A tyrosine on one of the target's helices stands out in this site, held by hydrogen bonds from separate loops of an antibody Fv. The target is a polymerase nucleotidyl transferase domain-containing protein from the Terrabacteria group.

Target sequence: MAKIQNMKRDEAIAILTTYHESLKGFGVKSLFIFGSVARNEARLDSDVDLLVEFDKPVGLFTFIRLQRYLESILGCSVDLGTPDSVKSYLQDSVFKDVIRAI

Starting Fv: VH: EVQLVQSGAEVKKPGSSVKVSCKASGYTDEYDRMHWVRQAPGQGLEWIGEIHIEFGFTKYNQKFKDRATLTVDKSTSTAYMELSSLRSEDTAVYYCARPTGPHSAGAMDVWGQGTLVTVSS VL: DIQMTQSPSSVSASVGDRVTITCKASQSVGTFLAWYQQKPGKSPKLLIYKANILASGVPSRFSDSGSGTDFTLTISSLQPEDFATYFCQQSLYLPLTFGGGTKVEIK

Here is the predicted structure of the unmutated complex.
């Protein structure tokens, strides 16, 4: 494993910014990066951890389609949640590294 | 398995338009953007744009933004690329291409067979 | 737009030779780099994506090294079926851009 290929924070932001208008089409108001990508500690197999706020409530089908769209443009697995879905015992670790991408 | 079958070769006059079709089989809309790429004779590859099959969202190479139109007909699993105001420099093989999953990072692993468009007077 | 510069433009080699092809990006593209093989009259075929992942069915004699701006495709032992033109492509930024190609000819 001499070739470690990892997602950089600025690369993730660049991609998400490029596809900003597409993301607005899913109803995305804001999108945040957290976890290992936000810290620039991601490994090749790391998920990109994202939190999304929507303009209006969306159903599970739209949420899953958004997650799959994000995976296609980022080229890796995405763990997608909402800020209010973060359980209280995880809030300190999730929010200490949060970076607004959109 | 996804296969892409394109419409046949076309001969066009300068100033006209061409519309190339690309029919997919084995298609899943959730993962897919369809890309269009052209290759002039003896030349390299040039990206024209992309369309998201499910939502119709498009991105264009600025070189083509005023002349290219990408559309999709979901009922027939067919994507279209229309290029207007044709010039002799538009003579090329036109390809549709797509990734086969969310983890391909914009790489295109399924390609149509190509459509030769010849622009001559 | 990201300029992708390939070298050499062509190479003549014998069966069994190691062949290397370089691709340089005008700015960092991270690992968002793919390699394609194209034979005359055929569509491009994906060989490598994400700078180091072999596409399904691609022989292990093909490999890639590099990240950022400098990438190298290596064919460790050239076979007769490897006679083709090879292209790199970056996918971090739009427009997607390709290298000018490298034609590999078998002596």
């Amino acid at each position: 494993m001499a070739k470690i290929q990892n997602m950089k924070r600025d690369e993730a932001i660049a991609i998400l910014t490029t596809y900003h208008e597409s993301l607005k089409g899913f109803g995305v108001k804001s999108l945040f990066i957290f976890g290992s990508v936000a810290r620039n500690e991601a490994r090749l197999d790391s998920d990109v951890d994202l939190l999304v706020e929507f303009d209006k409530p969306v159903g599970l089908f739209t949420f899953i389609r958004l997650q799959r769209y994000l995976e296609s443009i980022l080229g890796c697995s995405v763990d997608l949640g909402t800020p209010d879905s973060v359980k209280s015992y995880l809030q300190d670790s999730v929010f200490k590294d949060v970076i607004r991408a959109i | 398995e996804v296969q892409l079958v394109q419409s046949g070769a076309e001969v066009k006059k300068p100033g006209s338009s061409v519309k190339v079709s690309c029919k997919a089989s084995g298609y899943t809309d959730e993962y897919d953007r369809m890309h269009w790429v052209r290759q002039a004779p003896g030349q390299g590859l040039e990206w024209i744009g992309e369309i998201h099959i499910e939502f119709g969202f498009t991105k264009y190479n600025q070189k083509f933004k005023d002349r290219a139109t990408l559309t999709v007909d979901k009922s027939t699993s067919t994507a279209y690329m229309e290029l207007s105001s044709l010039r002799s420099e538009d003579t090329a093989v036109y390809y549709c291409a797509r990734p086969t999953g969310p983890h391909s990072a914009g790489a295109m692993d399924v390609w149509g067979q190509g459509t030769l468009v010849t622009v001559s007077s | 737009d990201i300029q992708m510069t390939q070298s050499p433009s062509s190479v003549s080699a014998s069966v069994g030779d190691r062949v290397t092809i370089t691709c340089k990006a005008s700015q960092s593209v991270g690992t968002f780099l793919a390699w394609y093989q194209q034979k005359p009259g055929k569509s491009p075929k994906l060989l490598i994506y994400k700078a180091n992942i072999l596409a399904s069915g691609v022989p292990s004699r093909f490999s890639d090294s590099g990240s950022g701006t400098d990438f190298t495709l290596t064919i460790s032992s050239l076979q007769p079926e490897d006679f083709a033109t090879y292209f790199c492509q970056q996918s971090l930024y739009l427009p997607l851009t390709f290298g000018g190609g490298t034609k590999v000819e078998i002596k």

All structures and effects described here are computed predictions, plausible but unverified by measurement. Numbering is sequential along each chain. Binder residues are marked VH or VL, and unmarked residues belong to the target.

That tyrosine is Y19, and its partners are VH R33 and VH E50. VH also reaches the helix bearing R65, R68 and Y69, while VL covers M7, E11, I15 and T18. The starting Fv is the current lead until a mutant beats it.

## Mutant 1: VH H103K

Is VH H103K, in CDR-H3, likely to harm binding?

Prediction: No, it is likely neutral. Histidine lies against C76 and S77, and lysine does the same while adding a hydrogen bond to S77. Such a bond may do little more than replace one made with water. The current lead stays.

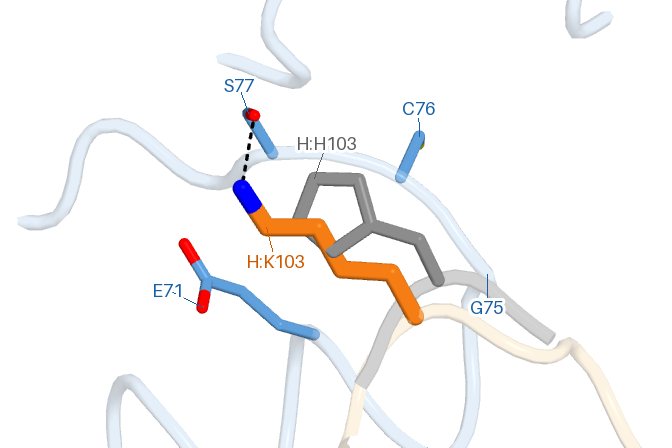
VH H103K near E71, G75, C76 and S77, with the old side chain gray, the new one orange and target residues blue. Throughout, dashed lines are the polar contacts of just the one model drawn; the text counts only contacts that most of the models share.

## Mutant 2: VH R33F

Is binding worse or better with VH R33F, in CDR-H1?

Prediction: Better. Phenylalanine gives up arginine's hydrogen bond to Y19, but still rests against that residue and also reaches S72 and I73. Nearby, VH H52 gains a hydrogen bond to S72, and VH F55 and VH F57 settle against Y69. This largely nonpolar patch probably suits a ring better than a charge. The mutant becomes the current lead.

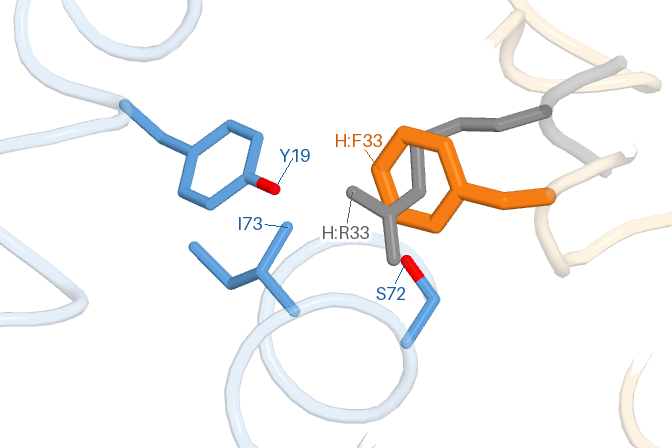
VH R33F beside Y19, S72 and I73.

## Mutant 3: VH E30D

Can VH E30D, in CDR-H1, be regarded as beneficial for engaging the target?

Prediction: Yes, it is beneficial. Neither acid keeps a lasting contact with the target, so the contacts do not explain the gain. The shorter side chain might influence the loop's shape. The change joins VH R33F in the current lead.

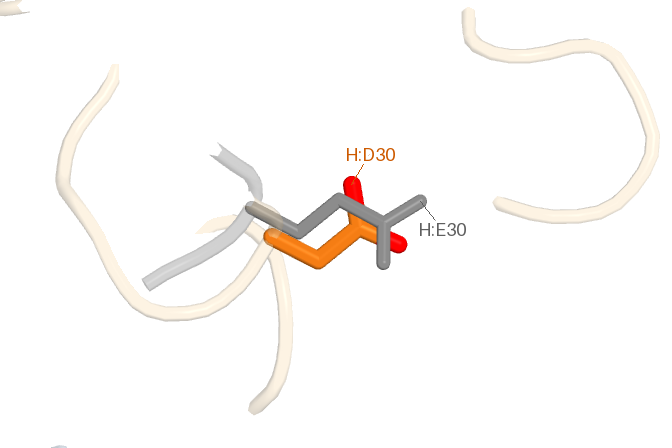
VH E30D, with no target residue near enough to draw.

## Mutant 4: VH H52W, VH F57T, VL F32V

Are VH H52W and VH F57T in CDR-H2, with VL F32V in CDR-L1, expected to increase affinity?

Prediction: No; a large decrease is expected. VH W52 stays against Y69 and S72 but lacks histidine's hydrogen bond. VH T57 only grazes S22, where phenylalanine covers S22, F26 and Y69, and VL V32 lets go of M7, E11 and I15. Any of these losses could contribute, and the set is dropped.

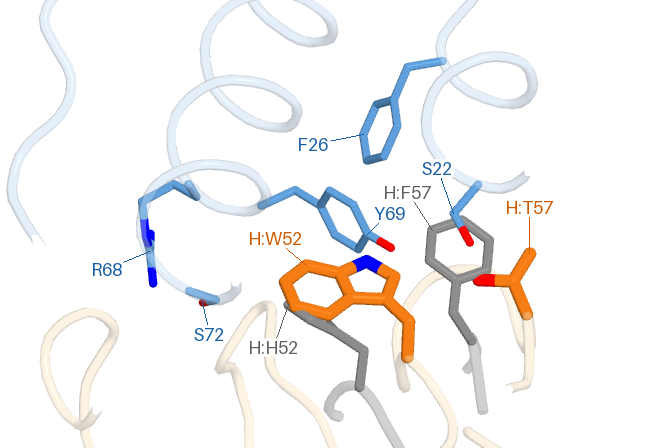
VH H52W and VH F57T among S22, F26, R68, Y69 and S72.

## Mutant 5: VH P102I

Does the Fv gain or lose affinity with VH P102I, in CDR-H3?

Prediction: Neither; affinity is about the same. Proline's backbone hydrogen bond to the backbone of C76 disappears, and isoleucine merely brushes E71 and G75. Either that bond is worth little, or a new contact between VL T31 and Q5 offsets it. Proline is kept.

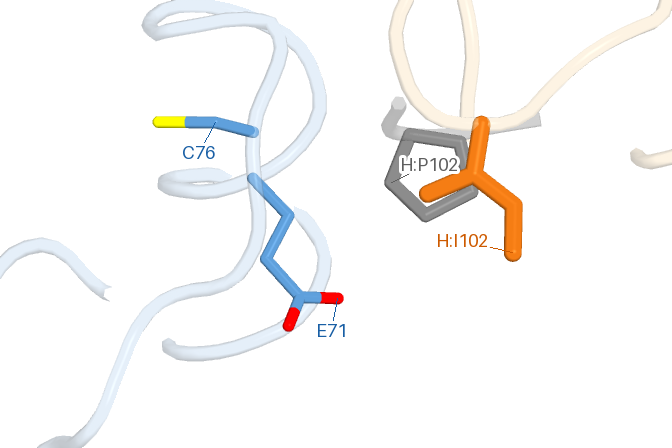
VH P102I near E71 and C76.

## Mutant 6: VH F55W

Is VH F55W, in CDR-H2, likely to be harmful to binding?

Prediction: Yes, likely very harmful. Both rings touch F26, R65 and Y69, so the partners alone do not account for the drop. The bulkier indole may fit poorly in a space that suits phenylalanine, which stays.

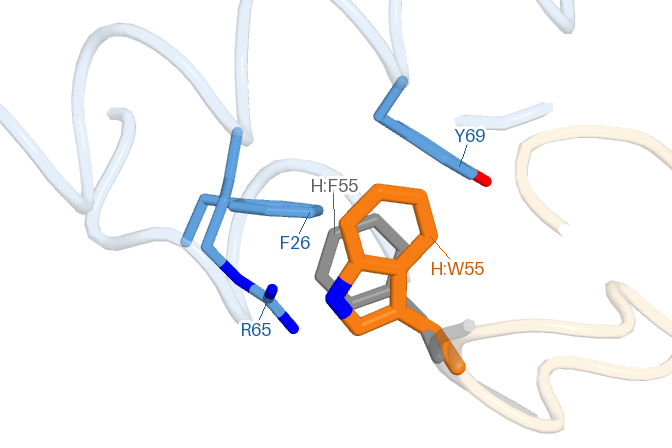
VH F55W against F26, R65 and Y69.

## Mutant 7: VL F32M

Does VL F32M make binding worse or better?

Prediction: Neither; it is essentially unchanged. Methionine keeps E11 but loses the ring's contacts with M7 and I15. Meanwhile the VL T31 backbone hydrogen-bonds to E11 and VL Y93 meets A14, which may make up the difference. The change is not carried forward.

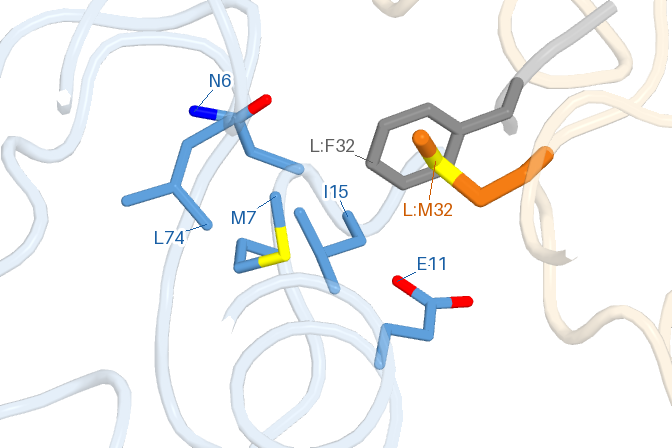
VL F32M with N6, M7, E11, I15 and L74.

## Mutant 8: VH H52N

Can we count VH H52N as beneficial?

Prediction: No, it is strongly detrimental. Asparagine still touches Y69, but the hydrogen bond to S72 is gone. Histidine seems to have the shape and reach to serve both residues, which being polar does not guarantee. The current lead keeps it.

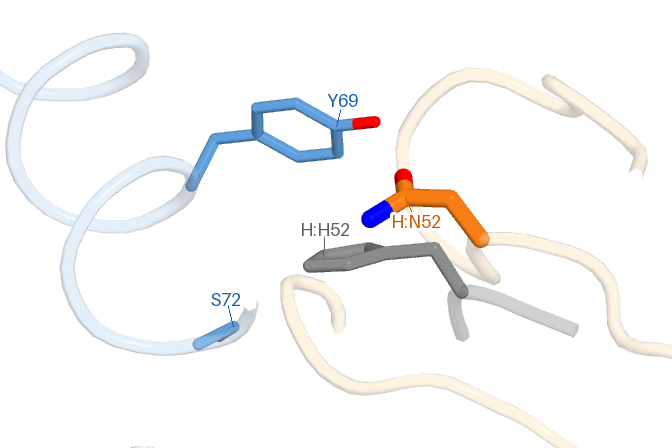
VH H52N beside Y69 and S72.

## Mutant 9: VH F33Y, VH F55Y, VH F57P

Should we expect higher affinity from VH F33Y, VH F55Y and VH F57P together?

Prediction: No; expect a steep fall. VH Y33 keeps Y19 and hydrogen-bonds to Y69, but leaves S72 and I73. VH Y55 loses Y69, VH P57 retains only S22, and VH H52 no longer bonds to S72. The added hydroxyls may disturb the aromatic cluster, or proline may distort the backbone, but the causes cannot be separated. None is kept.

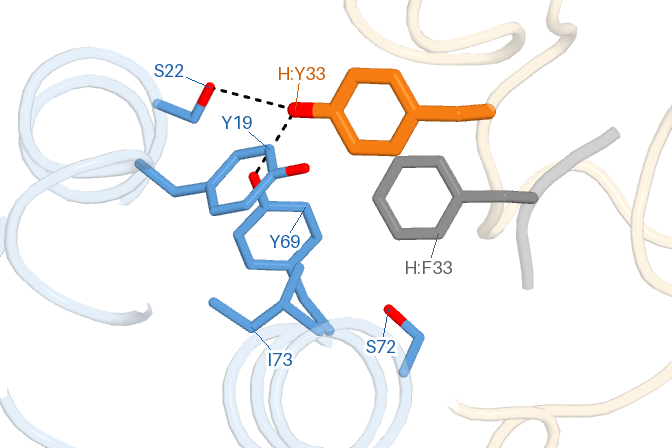
VH F33Y among Y19, S22, Y69, S72 and I73.

## Mutant 10: VH D29Y, VH F33Q, VH F55W

Is affinity gained or lost when VH D29Y, in CDR-H1, is combined with VH F33Q and VH F55W?

Prediction: Much is lost. Tyrosine removes the salt bridge from VH D29 to R68, and glutamine only skims the patch that VH F33 covers. VH W55 holds F26 but not R65 or Y69, and the bond from VH H52 to S72 breaks. Since VH F55W is very damaging alone, the cost of the other changes is unclear. The current lead stands.

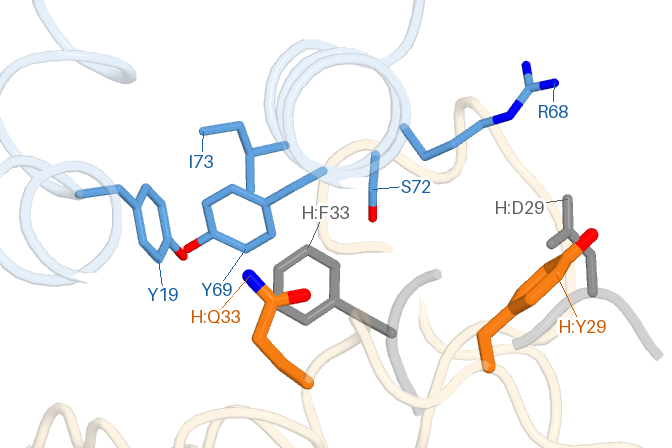
VH F33Q and VH D29Y with Y19, R68, Y69, S72 and I73.

## Mutant 11: VH D29Q

Is VH D29Q by itself likely to hurt binding?

Prediction: Yes, it is likely harmful. Aspartate pairs with the positive charge of R68, whereas neutral glutamine finds no stable partner on the target. This suggests that the salt bridge contributes, and aspartate is retained.

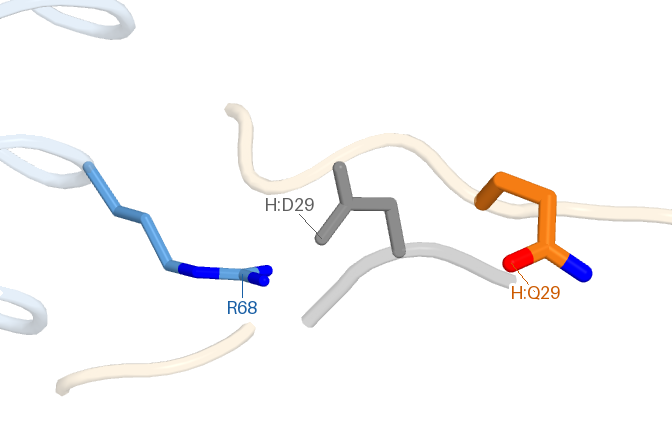
VH D29Q near R68.

## Mutant 12: VH Y31H

Is binding worse or better with VH Y31H, in CDR-H1?

Prediction: Worse. Tyrosine lies against both R65 and R68, while histidine reaches only R68. The larger ring probably offers a better surface for the long arginine side chains. Contacts shift elsewhere too, with VH F33 leaving S72 and VL L94 meeting Y19. Tyrosine stays.

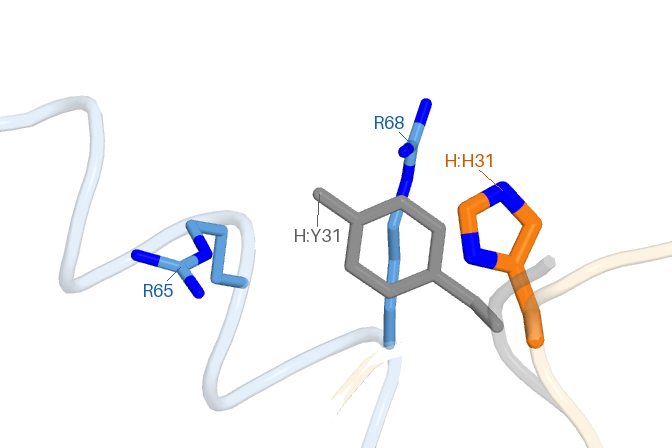
VH Y31H beside R65 and R68.

## Mutant 13: VL I53T, VL Y93H, VL L94F

Can VL I53T in CDR-L2, with VL Y93H and VL L94F in CDR-L3, be considered beneficial?

Prediction: No, the set is highly detrimental. Threonine loses isoleucine's nonpolar contact with L44, and histidine loses tyrosine's faint touch on A14. VL F94 keeps T18 and adds Y19, but VH K59 comes off Y19, perhaps crowded out. No single change can be blamed, and all are left behind.

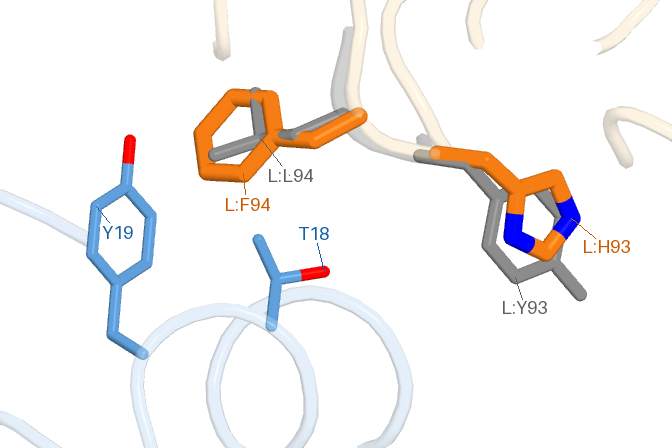
VL L94F and VL Y93H near T18 and Y19, with the old binder overlaid on the new pose.

## Mutant 14: VH P102S

Does the VH P102S mutant gain or lose affinity?

Prediction: Neither; affinity holds about level. Serine preserves the backbone hydrogen bond with C76 and adds contact with E71. With proline, isoleucine and serine faring alike, this side chain appears to matter little. The current lead is unchanged.

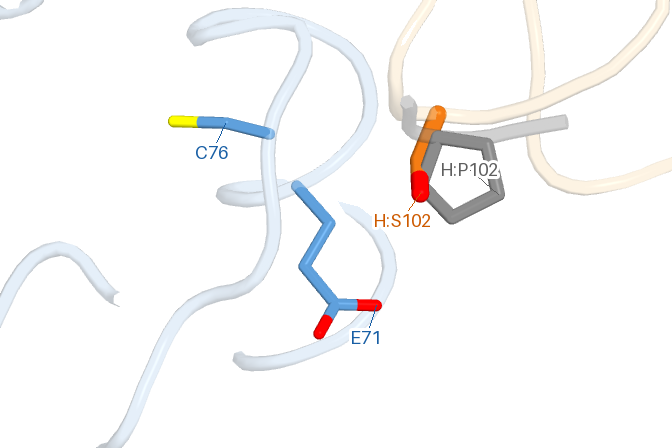
VH P102S near E71 and C76.

## Mutant 15: VH D32T, VH H103K, VH S104P

Are VH D32T in CDR-H1, with VH H103K and VH S104P in CDR-H3, expected to raise affinity?

Prediction: Yes, an increase is expected. VH K103 trades histidine's hydrogen bond to S77 for a backbone-to-backbone bond with G75. Like the residues they replace, VH T32 only grazes S72 and VH P104 only grazes G75. Elsewhere, VL T31 gains hydrogen bonds to E11 and VL K50 bonds to the N6 backbone, while VH F33 leaves S72.

Proline may steady the loop, but no change can take the credit alone, and VH H103K by itself is neutral in the starting Fv. The whole set is carried forward.

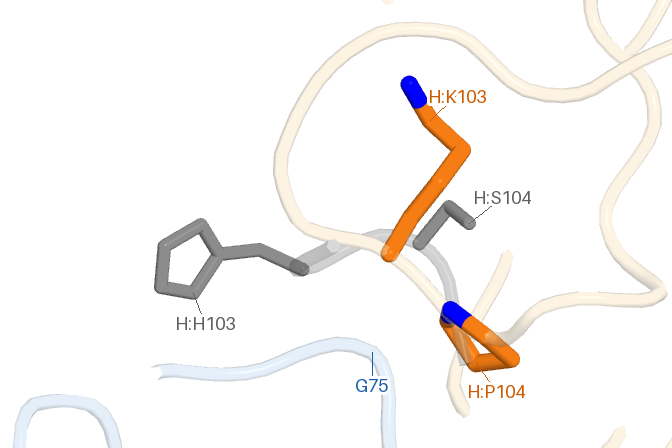
VH H103K and VH S104P near G75, with the old binder overlaid on the new pose.

## What does this target want?

The best design is mutant 15, which carries E30D, D32T, R33F, H103K and S104P, all in VH. It is predicted to bind far better than the start, and its interface is modelled with confidence.

Final Fv: VH: EVQLVQSGAEVKKPGSSVKVSCKASGYTDDYTFMHWVRQAPGQGLEWIGEIHIEFGFTKYNQKFKDRATLTVDKSTSTAYMELSSLRSEDTAVYYCARPTGPKPAGAMDVWGQGTLVTVSS VL: DIQMTQSPSSVSASVGDRVTITCKASQSVGTFLAWYQQKPGKSPKLLIYKANILASGVPSRFSDSGSGTDFTLTISSLQPEDFATYFCQQSLYLPLTFGGGTKVEIK

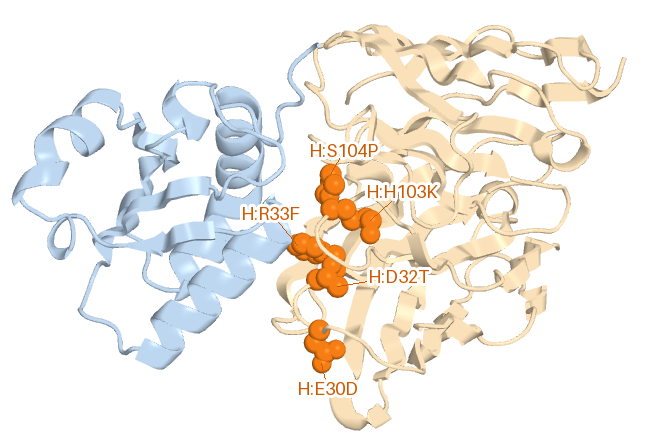
The whole final complex, with the target pale blue, the binder pale orange and side chains that differ from the start as orange spheres.

The predictions favor an aromatic core of closely fitted rings. That means phenylalanine at VH 33 against Y19 and I73, phenylalanines at VH 55 and VH 57 around F26 and Y69, and histidine at VH 52 spanning Y69 and S72. The case for VH 57 rests only on combined changes.

Around this core, they favor an acid at VH 29 for R68 and tyrosine at VH 31 for R65 and R68. VH E50 hydrogen-bonds to Y19 and VH E54 pairs with R65, though neither is varied here. VL adds nonpolar cover from M7 to Y19 through VL F32, VL L92, VL Y93 and VL L94, and engages E11 through VL T31 and VL K50. There is apparent latitude at VH 102 and VH 103, and for methionine at VL 32.

The predictions argue against arginine at VH 33, tryptophan at VH 55, asparagine at VH 52, histidine at VH 31 and loss of the charge at VH 29. They also disfavor combinations that strip away nonpolar contacts in either chain.